# Side-chain substitutions in a nanobody against a PqqD family protein

The target is a PqqD family protein from Actinomycetota, or possibly one domain of it: MRASSAYEIKHVRGGVAPALLADPSRVDQVEVLELESGEVVLLWDLGAADARRVVRALREELLTLEAEQFIARCRALDAQLAGGAGGLR

The starting binder is a nanobody (VHH) of 118 residues: QLQLVESGGGLVQAGGSLRLSCTASGSSRRMGWFRQGPGKEREFVASISVSSGSTYYADSVKGRFTISRDNAKNTLYLQMNSLKSEDTAVYYCAASRGGFVREGYDHWGKGTRVTVSS

The predicted pose of the binder on its target:
């Protein structure tokens, strides 16, 4: 099964101050939704720049990976993020 | 190192309410409540993101239970309303450094017992 048939990525922007898109302290939410169940299976709270980078990468991977490969990629990213603020590269 | 201590369990009549508390000795990314009924496997109840406050619930408790957190006291709450006999369980506080909503919890409290009588 292709990843895009099993999962969806949602990017929920922090706050509702659109004129403040340059706010470096803004925390956004990146959600991974499992389409068959309708459940959010993964949530990351990330600074806005990191959220944009992660969403872009994961959306590209949705188009190129199978569902099992995609969720394995998410587990690897989650382990990196769980390693603290310096876990992202 | 991260320690979680639950309180607030007890005996309550069906239809009643109870509030559980969990005090944490450190930081985490996600906190949650799980429960284990007699002869059953432990199941997810609710979780909350520490930084954003976003909440997620098992279908069996949606609309009846509310998870919340007091950042100043580093305390997690579970407000349980409209209690049913099937809510009888030991309730566990749990914490995770990861983003998976229902899994990846690696720190656990000892649990607090809730008994719902009919």

Numbering runs sequentially along each chain and follows no antibody scheme. All structures and binding changes described here come from computational prediction rather than laboratory measurement.

The site combines target strands, including Q29, E31 and E39 through D45, with a helical surface around R75 and D78. Binder G99 and V101 form backbone hydrogen bonds with target L43 and V41, while binder F100 lies between strand and helix. Binder S49, S51 and S52 all hydrogen-bond to target D45, and binder R102 and E103 form salt bridges with target E39 and R75, respectively.

Each mutant is built from and compared with the best design so far, called the parent.

## R29Y and V101L

Together, R29Y and V101L sharply lower predicted affinity. In the parent, R29 only grazes target L81, whereas V101 rests against target V40, V41 and L42. The mutant cannot be placed reliably on the target, so its contacts are unknown and the loss cannot be divided between the substitutions. Neither is kept.

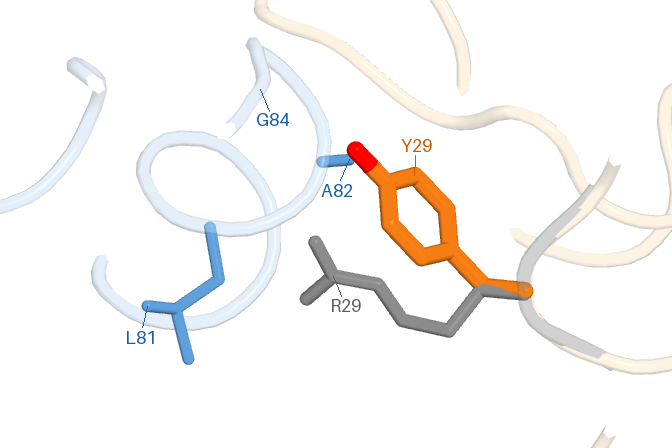
R29Y is overlaid on the parent's pose near target L81, A82 and G84, with the old side chain gray, the new one orange and target residues blue. The close-ups each come from a single predicted structure, whose polar contacts are dashed; only those that persist from model to model count as bonds in the text.

## R29I and E103W

With R29I and E103W, modelled binding worsens greatly, and the parent stands. Both substitutions exchange a charge for a hydrophobic group, and tryptophan cannot reproduce the salt bridge from E103 to target R75. That may contribute, but no dependable complex emerges to show it.

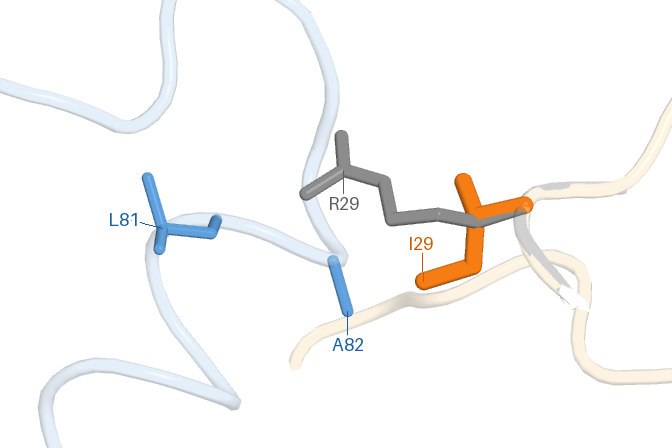
R29I is overlaid on the parent's pose beside target L81 and A82.

## S49K and G99F

Compared with the parent, the S49K and G99F mutant is predicted to bind far worse and is set aside. S49 originally hydrogen-bonds to target D45, and the G99 backbone to target L43 and D78. Two much larger side chains may crowd these close approaches, although the mutant's position is uncertain.

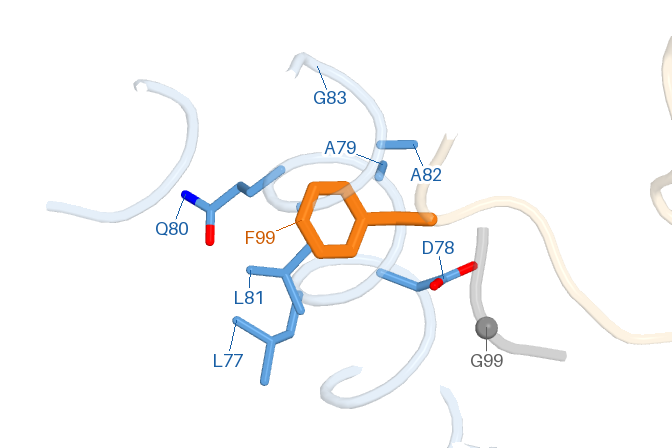
G99F is shown on the parent's pose with target L77 through G83.

## R30N and S51N

Introduced into the parent, R30N and S51N produce little net change in predicted binding. Binder position 30 gives up a marginal contact with target L43, and N51 lies against target D45 without the serine's hydrogen bond. The bonds from binder S52 to target D45 and binder Y56 to target E31 also disappear, as does V101's packing against target V40. The contacts do not explain why these losses cost so little. The parent is retained.

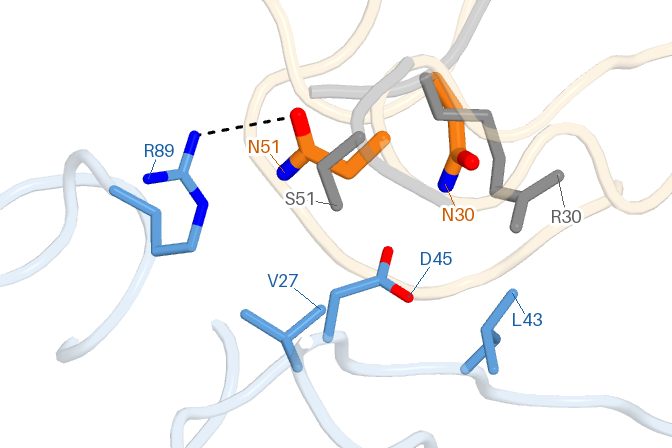
S51N and R30N appear with target V27, L43, D45 and R89.

## G99S and V101L

The mutant carrying G99S and V101L is expected to underperform the parent and is dropped. S99 preserves the backbone bonds, meets target W44 and adds a hydrogen bond to target D78. L101 still bonds to the backbone of target V41 but no longer packs against target L42. A poorer leucine fit may outweigh the serine's new contacts.

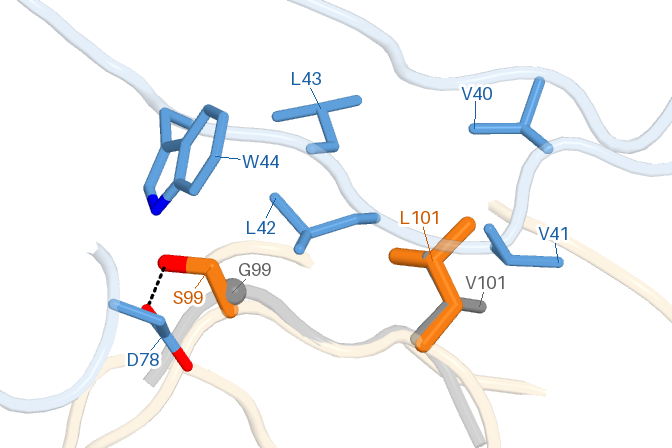
G99S and V101L are drawn with target V40 through W44 and D78.

## F100Y and V101A

When F100Y and V101A are modelled, they appear to impair binding severely, so the parent remains. F100 normally nestles against target L42, R75 and D78. Tyrosine adds a polar hydroxyl there, while alanine removes carbons with which V101 covers the target strand. Either could matter, and no credible bound arrangement is found.

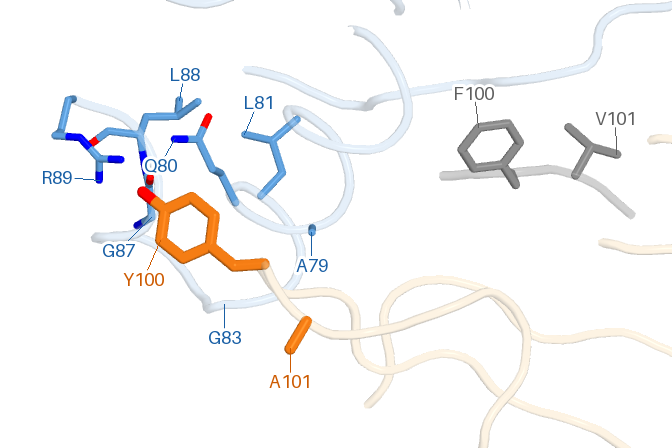
F100Y and V101A are overlaid on the parent's pose, with target residues including A79, L81 and L88.

## S52N

S52N leaves predicted affinity about where it was and is not adopted. The longer amide hydrogen-bonds to target Q29 in place of target D45. Elsewhere, binder F100 gains contact with target C74, while binder Y56 loses its bond to target E31 and binder V101 its packing against target L42. Position 52 seems able to trade one polar partner for another.

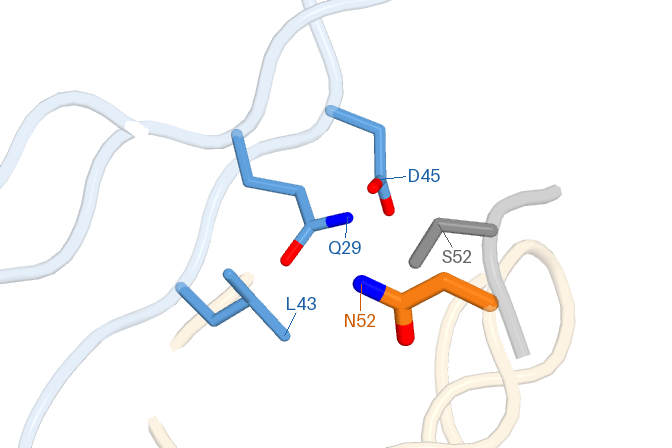
S52N is shown among target Q29, L43 and D45.

## R30S and S49G

For R30S and S49G, the computed consequence is much weaker binding, with no well-defined complex, and both are discarded. R30 only brushes target L43 in the parent and was replaceable by asparagine in an earlier pair. Suspicion therefore falls on removing the S49 hydroxyl that bonds to target D45, though this pair cannot establish that.

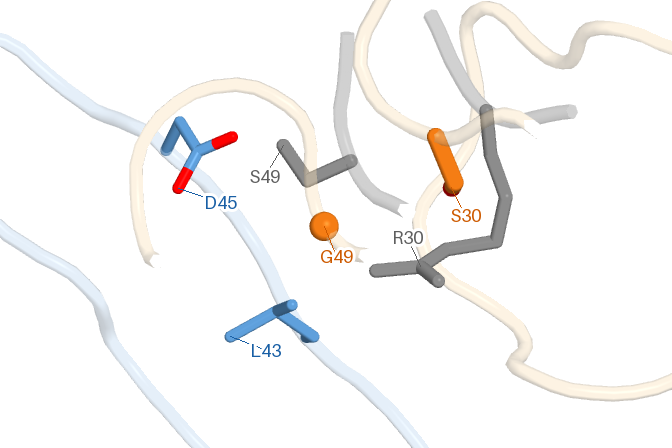
S49G and R30S appear beside target L43 and D45.

## F100Y

Judged against the parent, F100Y alone gives far worse predicted binding and is rejected. One added hydroxyl is enough to leave the binder without a reliable placement. The phenyl ring's niche between target L42, R75 and D78 plausibly lacks either room or a suitably placed partner for that group.

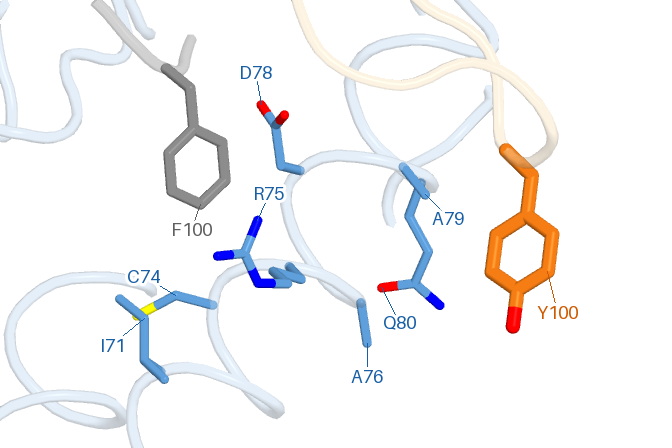
F100Y is laid onto the parent's pose near target I71, C74, R75 and D78.

## V101L

On its own, V101L produces a large loss in modelled binding, leaving the parent unchanged. Valine branches close to the backbone and favors extended strands, which may suit its pairing with target V41 better than leucine does. No convincing pose is obtained here. The milder loss alongside G99S suggests that the penalty depends on neighboring residues.

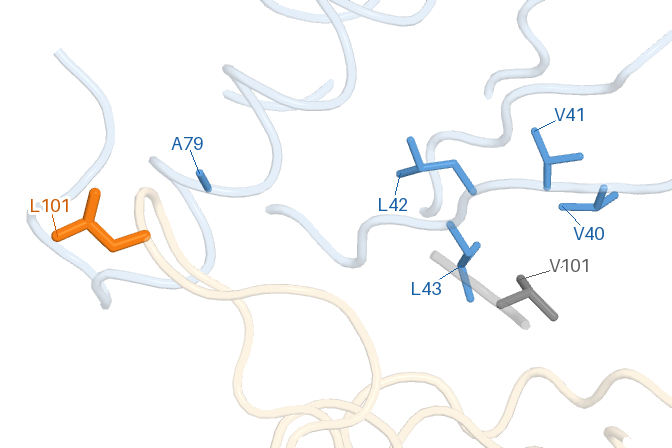
V101L is laid onto the parent's pose along target V40 through L43.

## S49Y

The S49Y mutant is predicted to fall far short of the parent and is not kept. Its binding geometry is unresolved, but tyrosine holds its hydroxyl much farther from the backbone and probably cannot reproduce serine's bond to target D45. Together with the lysine and glycine mutants, this suggests that position 49 needs a small hydrogen-bond donor.

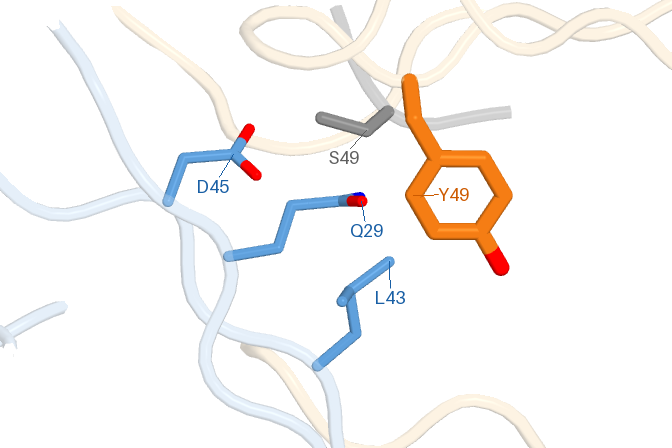
S49Y is drawn with target Q29, L43 and D45.

## R29F

Modelled alone, R29F appears to impair binding, and arginine stays. The phenyl ring packs against target L88, replacing a glancing contact with target L81. Every mutant with a hydrophobic or aromatic residue here has fared worse, perhaps because a positive charge suits the neighborhood of target D78.

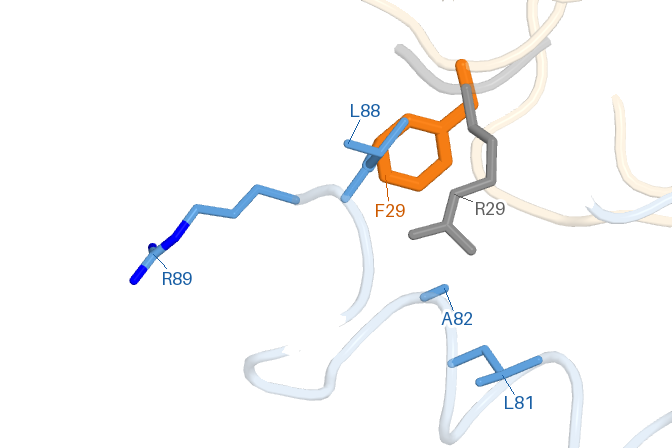
R29F appears with target L81, A82, L88 and R89.

## V101W and R102K

Combining V101W with R102K greatly reduces expected affinity, so neither carries forward. Tryptophan is far bulkier than the valine lying along the target strand. Lysine keeps the charge of R102 but may not match its geometry against target E39. Without a trustworthy structure, both explanations remain tentative.

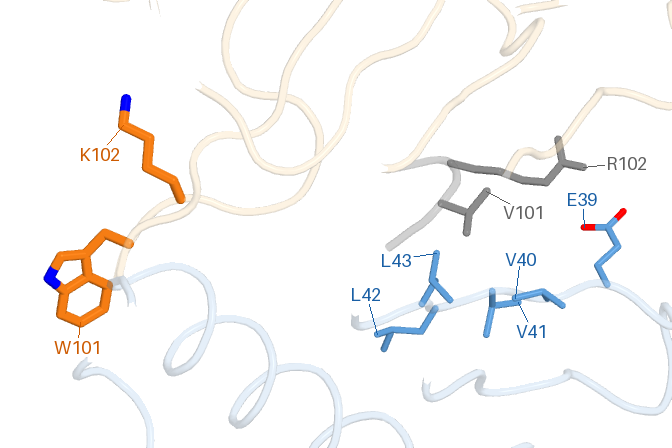
V101W and R102K are overlaid on the parent's pose along target E39 through L43.

## G99I

With G99I, predicted binding improves, and this mutant becomes the parent. I99 retains the backbone pairing with target L43 and, although the hydrogen bond to target D78 goes, packs against target L42, W44, C74 and D78. Its branched hydrocarbon probably fills space between strand and helix that glycine leaves empty.

The surroundings also adjust. Binder R29 forms a salt bridge with target D78, and binder R30 rests on target L43 and bonds to its backbone. Binder S54 loses its bond to target Q29, F100 its contact with target D78, and E103 its salt bridge with target R75, so these interactions appear dispensable here.

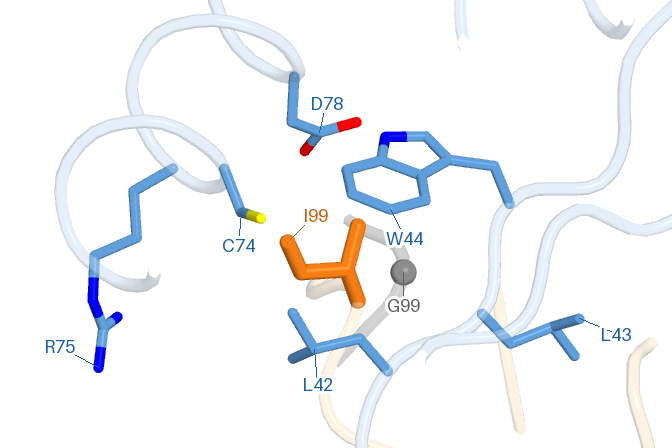
G99I is shown with target L42, L43, W44, C74, R75 and D78.

## S52K and I99M

Against the new parent, the S52K and I99M mutant is computed to bind far worse. M99 touches target L43 and W44 and regains the backbone bond to target D78, but lacks isoleucine's packing against target L42, C74 and D78. K52 lies against target V27 and D45, bonding to the latter through its backbone without forming a salt bridge.

Binder R29 and S54 gain contacts, while R30 and Y56 lose some. Poorer filling at position 99 is a plausible cause, but the lysine may share responsibility. The parent keeps S52 and I99.

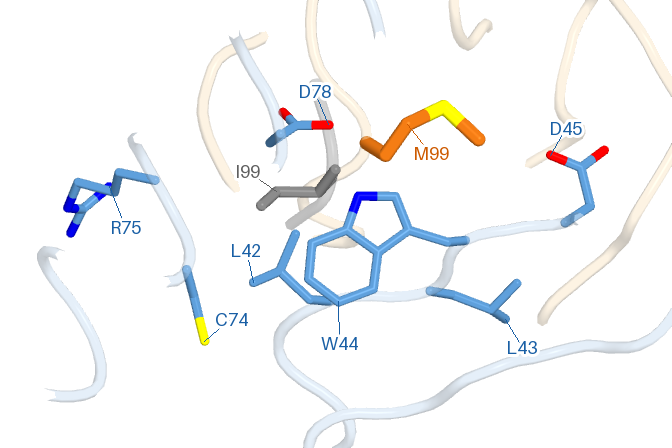
I99M is shown with target L42 through D45, C74, R75 and D78.

## S51I and S54A

Added to the G99I parent, S51I and S54A produce a gain in predicted binding, and both are kept. I51 trades a hydrogen bond to target D45 for packing against target V27 and D45. Position 54 remains peripheral, skimming target Q29 as serine and target Q29 and L43 as alanine. The new packing may explain the gain, but neither substitution is tested alone.

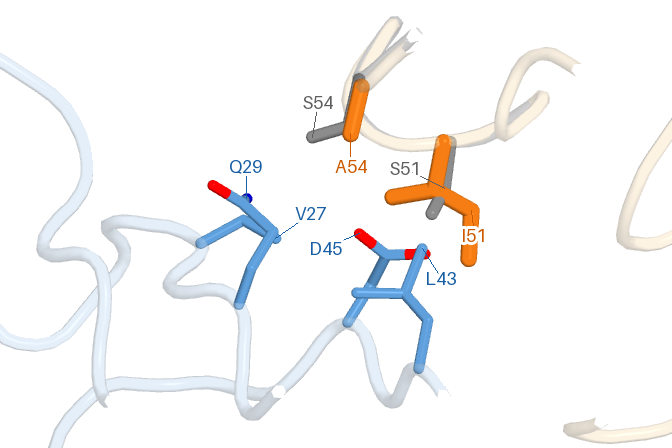
S51I and S54A appear with target V27, Q29, L43 and D45.

## The resulting design

The best design carries S51I, S54A and G99I, has a confidently modelled interface and is predicted to bind far better than the starting nanobody: QLQLVESGGGLVQAGGSLRLSCTASGSSRRMGWFRQGPGKEREFVASISVISGATYYADSVKGRFTISRDNAKNTLYLQMNSLKSEDTAVYYCAASRGIFVREGYDHWGKGTRVTVSS

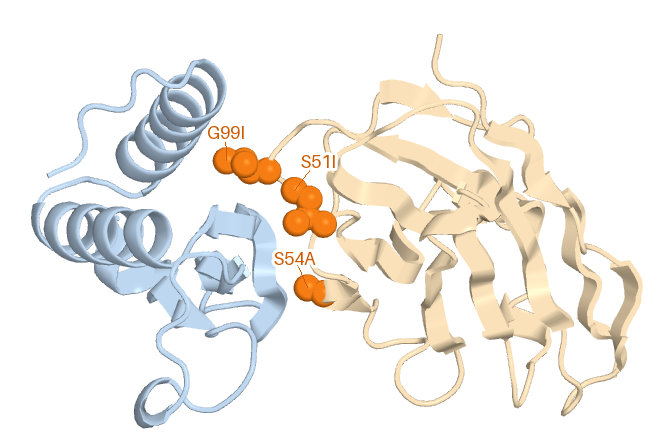
The whole complex shows the target in pale blue and the binder in pale orange, with the S51I, S54A and G99I side chains as orange spheres.

## What this target wants from a binder

The predictions favor a closely fitted hydrophobic segment at binder positions 99 to 101, paired through its backbone with target V41 and L43. Isoleucine at 99 reaches target W44 and C74, phenylalanine at 100 meets target L42, I71 and R75, and valine at 101 covers target V41 and L42.

Around this core, they favor partners for the target's acidic residues: arginines at 29 and 102 for target D78 and E39, tyrosine at 56 for target E31, and serines at 49 and 52 for target D45. Position 52 also tolerates asparagine, and isoleucine at 51 with alanine at 54 is preferred to the original serines.

They disfavor a bulky ring at 49, a hydrophobic replacement for R29, a ring hydroxyl at 100 and leucine at 101. At those last two positions, even a conservative substitution can carry a large predicted cost.